The target is the DUF2829 domain-containing protein from Pararobbsia silviterrae.

Target sequence: MDIGGAIAALKDGERVARRGWNGKDMWLALSPGVSAVPADKFWARPNRAYAASTESGAADVLPSVTMKTATGEILMGWLASQTDLLANDWFVLEGQ

Starting minibinder sequence: SEEEEIEEVIRLIRRLIELLDEPDPAENEEIRAEIERLMDEIQRRLRNSSNPKLRAVVDDFAVVVAEILLGGNLLGAIKLAERVIKKLS

None of these binders has been made or tested, so every structure and every effect on binding is a prediction.

Consider D59Y, which is predicted to weaken binding greatly. In the starting design, our first baseline, Asp59 on the binder's helix 3 forms a salt bridge with the target's Arg15 and rests against its Trp27. With tyrosine, the complex cannot be modelled reliably. The likely trouble is that a bulky neutral ring replaces the carboxylate that paired with the arginine.

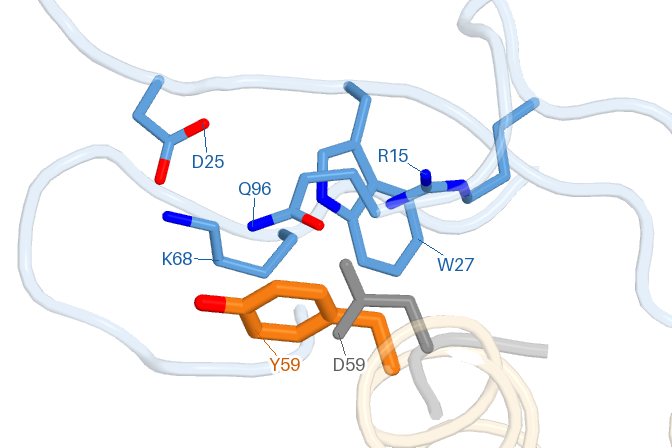
D59Y near the target's Arg15 and Trp27, with the old side chain in gray, the new one in orange and target residues in blue. In every panel, a dashed line is a polar contact in that particular model; the discussion ignores those that don't recur across predictions.

For G71N, the prediction is enhanced affinity. Gly71, at the end of binder helix 3, only grazes the target's Met76, whereas asparagine settles against it. The added side chain probably fills space that glycine left empty. This design becomes the baseline.

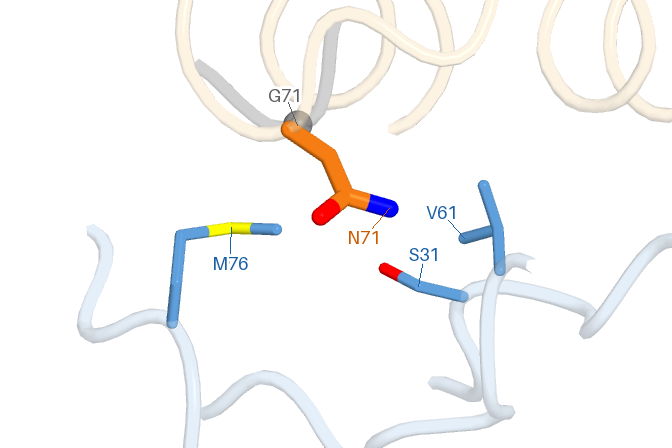
G71N with the target's Ser31, Val61 and Met76.

Built from that baseline, the E67W design is modelled as a much weaker binder. Glu67 on binder helix 3 hydrogen bonds to the target's Ser31, and tryptophan leaves no dependable model of the complex. An indole cannot stand in for the carboxylate as an acceptor, and it may also be hard to fit here.

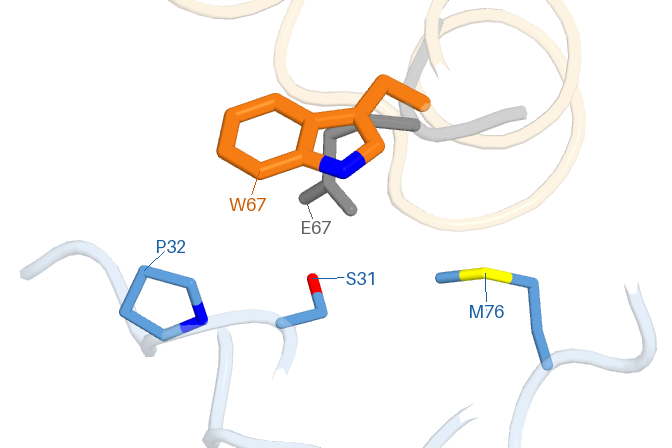
E67W with the target's Ser31, Pro32 and Met76.

Take G72L, which is expected to worsen binding sharply. Gly72 lies in the loop between binder helices 3 and 4, where it makes a backbone-to-backbone hydrogen bond with the target's Trp43. With leucine, the binder's placement becomes uncertain. Such a close main-chain approach may leave no room for a side chain, or the turn may need angles that only glycine adopts easily.

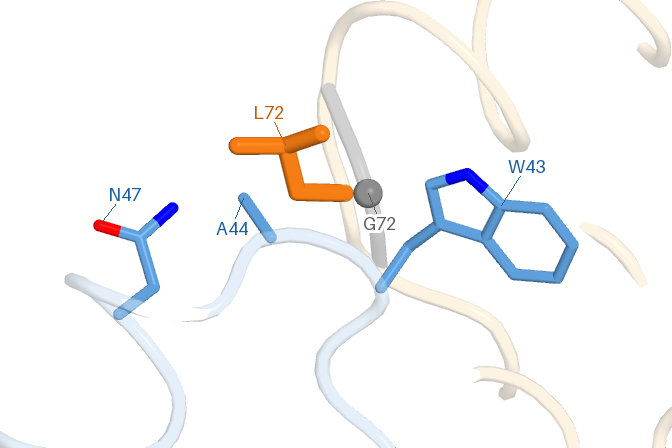
G72L with the target's Trp43, Ala44 and Asn47.

The N73S substitution is computed to be strongly affinity-reducing. In the same binder loop, both asparagine and serine touch the target's Val61, so the differences lie elsewhere. The binder's Asn71 gains a hydrogen bond to the target's Ser31, but binder Asp59 loses its hydrogen bond to Trp27, and binder Val63 and Leu70 lose contact with Ala29 and Ile74, respectively. This suggests that Asn73 helps set how helix 3 lies on the target.

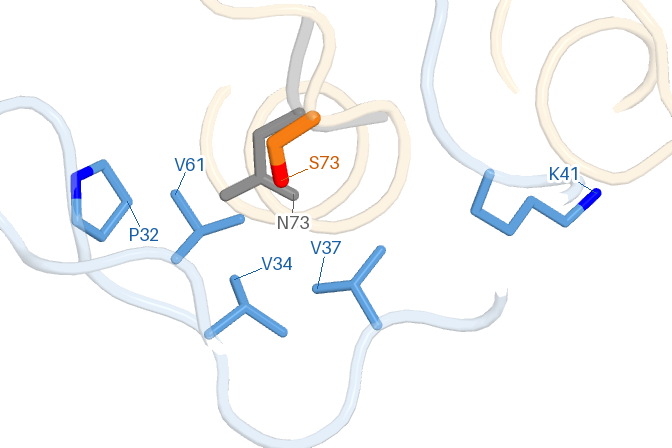
N73S with the target's Pro32, Val34, Val37, Lys41 and Val61.

Compared with the baseline, the E22D design is predicted to be the weaker binder. Residue 22, in the loop after binder helix 1, hydrogen bonds through its backbone to the target's Lys41 with either side chain. The contacts do not explain the loss.

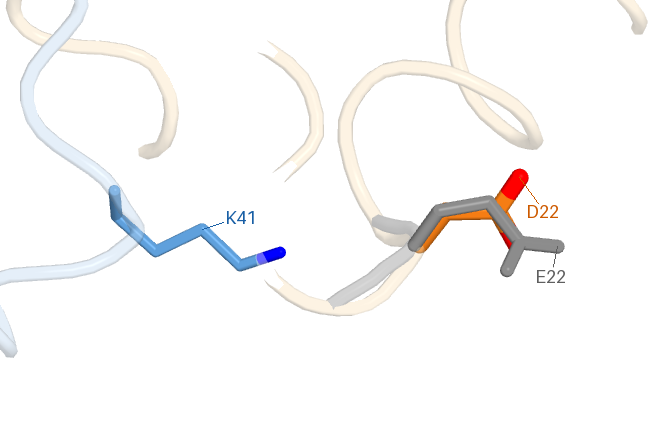
E22D with the target's Lys41.

Now consider L74H, which should greatly impair binding, according to the prediction. Leu74, at the start of binder helix 4, makes a main-chain hydrogen bond with the target's Lys41 and nestles against both Lys41 and Trp43. Histidine yields no trustworthy complex. A flat, polar imidazole is presumably a poor replacement for leucine against a lysine's aliphatic stem and a tryptophan ring.

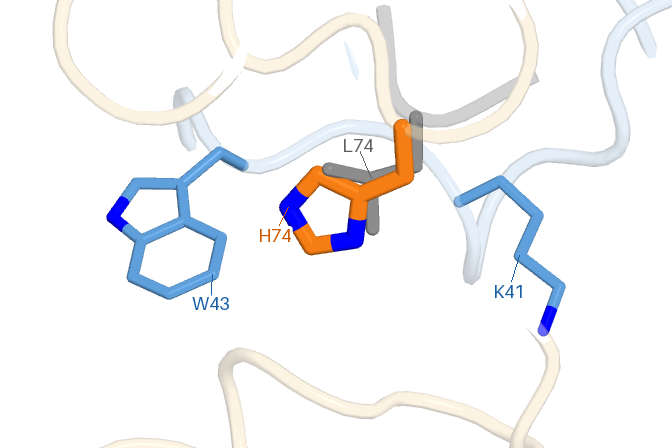
L74H with the target's Lys41 and Trp43.

For G72W, the predicted effect is a large drop in affinity. As with leucine, the binding mode is left unresolved, so we cannot tell whether the binder's backbone bond to the target's Trp43 survives. An aliphatic and an aromatic replacement have now fared alike, which supports the idea that this turn needs glycine's small size or flexibility.

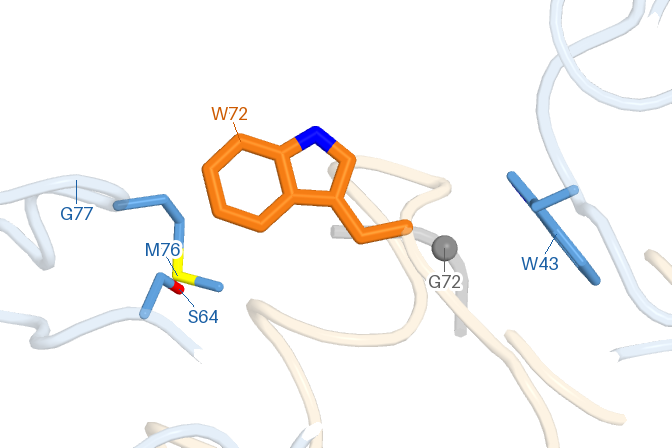
G72W with the target's Trp43, Ser64, Met76 and Gly77.

Set against the baseline, the E67D design is modelled as far weaker. Aspartate keeps the charge and the hydrogen bond to the target's Ser31, yet the binder's Val63 comes away from the target's Ala29, and its Leu70 from Ile74. The shorter side chain may reach the serine only by shifting helix 3. An acceptor alone is apparently not enough without the right reach.

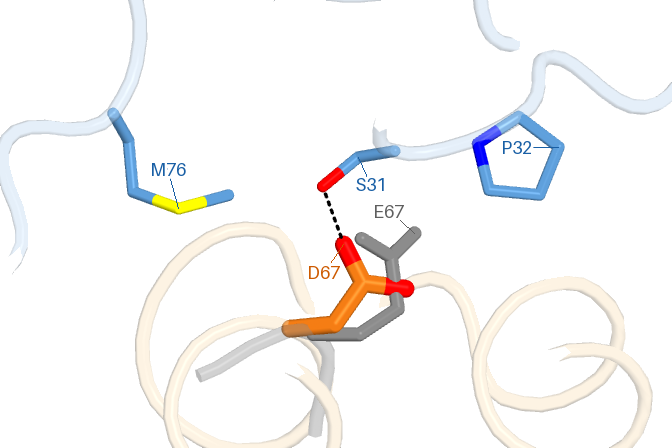
E67D with the target's Ser31, Pro32 and Met76.

Consider D24M, which is predicted to improve binding. Asp24, in the loop after binder helix 1, leans on the target's Asp40, hydrogen bonds to it through the backbone and forms a salt bridge with the target's Arg48. Methionine keeps the Asp40 contacts but gives up the salt bridge. The binder's Glu27 takes that over, leaving its former partner, the target's Arg45. The benefit may come from removing a negative charge beside Asp40 while Arg48 stays paired. This design is the new baseline.

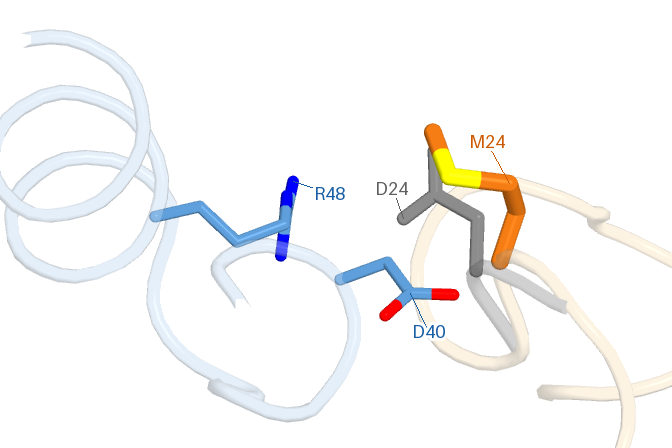
D24M with the target's Asp40 and Arg48.

The E67V substitution is computed to reduce affinity severely. Valine has no side-chain group that could hydrogen bond to the target's Ser31, and no convincing complex emerges. Taken with tryptophan and aspartate, this suggests that binder position 67 needs both the length and the polar tip of glutamate.

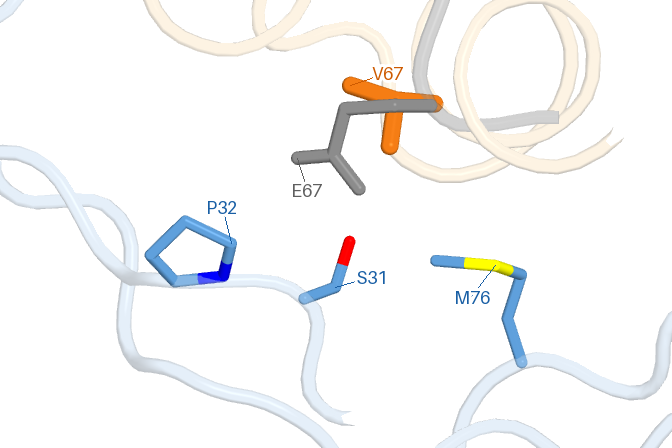
E67V with the target's Ser31, Pro32 and Met76.

Made from the same baseline, the L80R design is expected to bind much more weakly. Leu80 on binder helix 4 sits against the target's Pro32, a simple nonpolar contact. With arginine, the docking is too uncertain to interpret, but a proline ring offers nothing to compensate a partly buried charge.

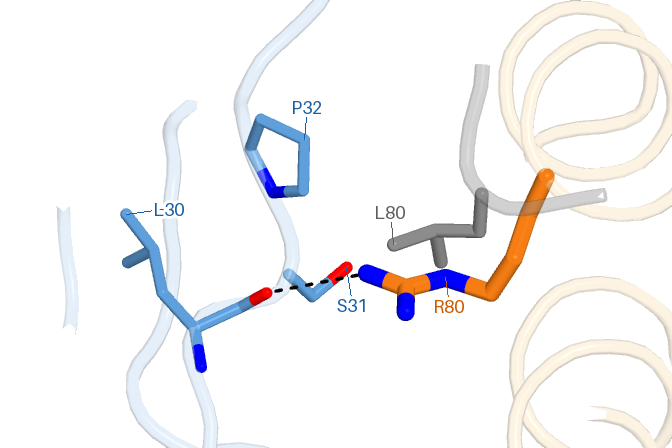
L80R with the target's Leu30, Ser31 and Pro32.

Take V63K, which is predicted to damage binding badly. Val63 on binder helix 3 covers Trp27 and Ala29 on a target strand, and the lysine design finds no well-defined position on the target. A compact hydrophobic group suits that surface, whereas lysine probably brings too much length and a charge that is costly to bury.

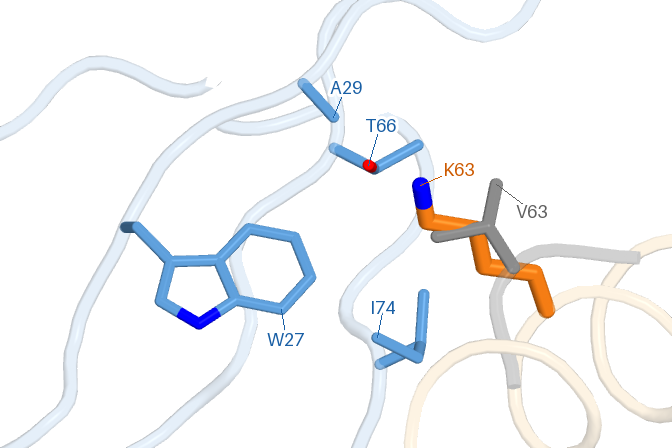
V63K with the target's Trp27, Ala29, Thr66 and Ile74.

For R83D, the computed effect is strongly affinity-reducing. Arg83 on binder helix 4 lies against Gly13 in a target loop, and aspartate gives no reliable bound structure. The substitution both shortens the side chain and reverses its charge. Either could matter, and the modest glycine contact does not by itself explain so large an effect.

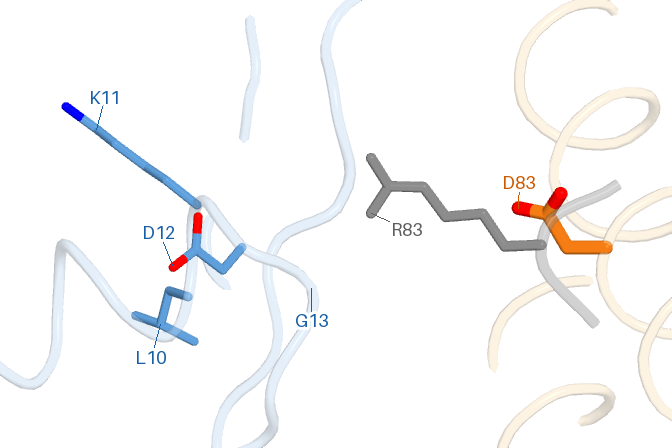
R83D with the target's Lys11, Asp12 and Gly13.

The A56G design is modelled as about as strong a binder as the baseline. Ala56 on binder helix 3 touches Gly95 near the target's C terminus, while glycine only brushes Gly95 and Gln96. The methyl group seems to contribute little at this edge of the interface. The baseline keeps alanine.

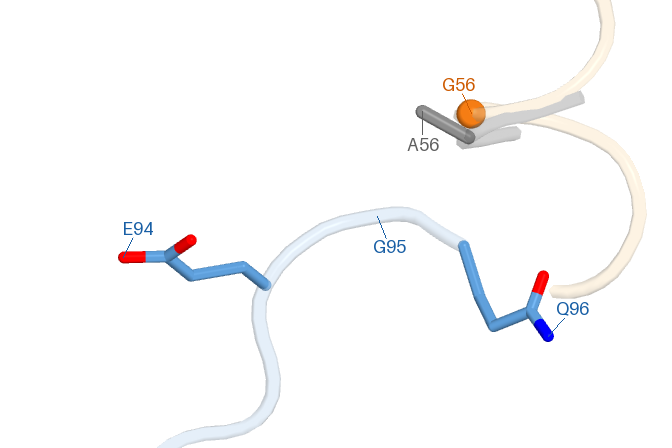
A56G with the target's Glu94, Gly95 and Gln96.

Consider K79I, which is expected to strengthen binding. Lys79 on binder helix 4 contacts the target's Val34, and isoleucine instead meets Pro32, alongside the binder's Leu80. Both target residues are nonpolar, so a branched hydrocarbon plausibly suits this loop better than a flexible, charged chain. The baseline now includes this substitution.

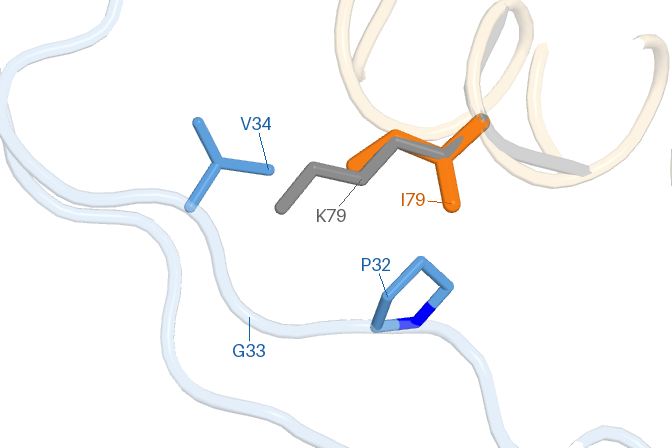
K79I with the target's Pro32, Gly33 and Val34.

The L20P substitution is predicted to lower affinity greatly. Residue 20, at the end of binder helix 1, keeps its backbone hydrogen bond to the target's Lys41. However, the binder's Asp21 loses its own bond to Lys41 and its Ala26 leaves the target's Trp43, while binder Ala66 gains a contact with the target's Ile74. Proline probably distorts the end of the helix and displaces the loop that follows.

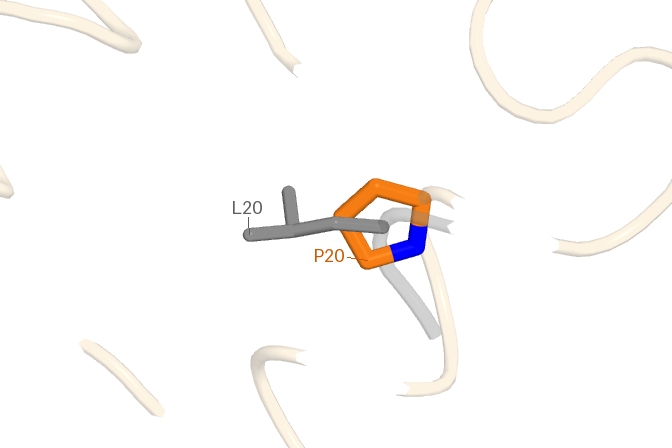
Close-up of L20P, with no target residue near enough to be drawn.

The best design carries G71N, D24M and K79I, and is predicted to bind far better than the starting design, with a confidently modelled interface.

Its sequence: SEEEEIEEVIRLIRRLIELLDEPMPAENEEIRAEIERLMDEIQRRLRNSSNPKLRAVVDDFAVVVAEILLNGNLLGAIILAERVIKKLS

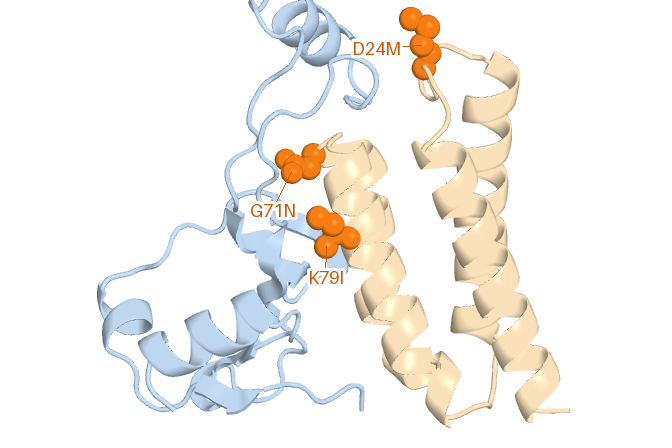
The whole final complex, with the target in pale blue, the binder in pale orange and the side chains that differ from the start as orange spheres.

The predictions favor a binder that grips the target's Asp40 to Trp43 loop with its main chain. Binder residues 20 to 22 and Leu74 hydrogen bond to Lys41, Met24 to Asp40, and Gly72 to Trp43. The binder's Ala26, Arg32, Ile35, Ile68, Leu69 and Leu74 surround Trp43. The loop geometry behind this grip appears delicate, so the models favor keeping Glu22, Gly72 and Asn73, and avoiding proline at 20.

Along helix 3, they favor a carboxylate at 59 for the target's Arg15, which also pairs with binder Asp60, and a compact hydrophobic residue at 63 for Trp27 and Ala29. Position 67 does best with a full-length glutamate for Ser31, and 71 does better with asparagine than glycine against Met76, next to the binder's Leu70. Position 56 accepts alanine or glycine.

On helix 4, the predictions favor aliphatic side chains at 74 for the target's Lys41 and Trp43, and at 79 and 80 for Pro32, with arginine rather than aspartate at 83. Near the target's Asp40, they prefer neutral methionine at 24, leaving binder Glu27 to pair with Arg48. The main things to avoid are polar or charged groups at the nonpolar contacts, bulk at the glycine turn, and shortened polar side chains, even when the original contact survives.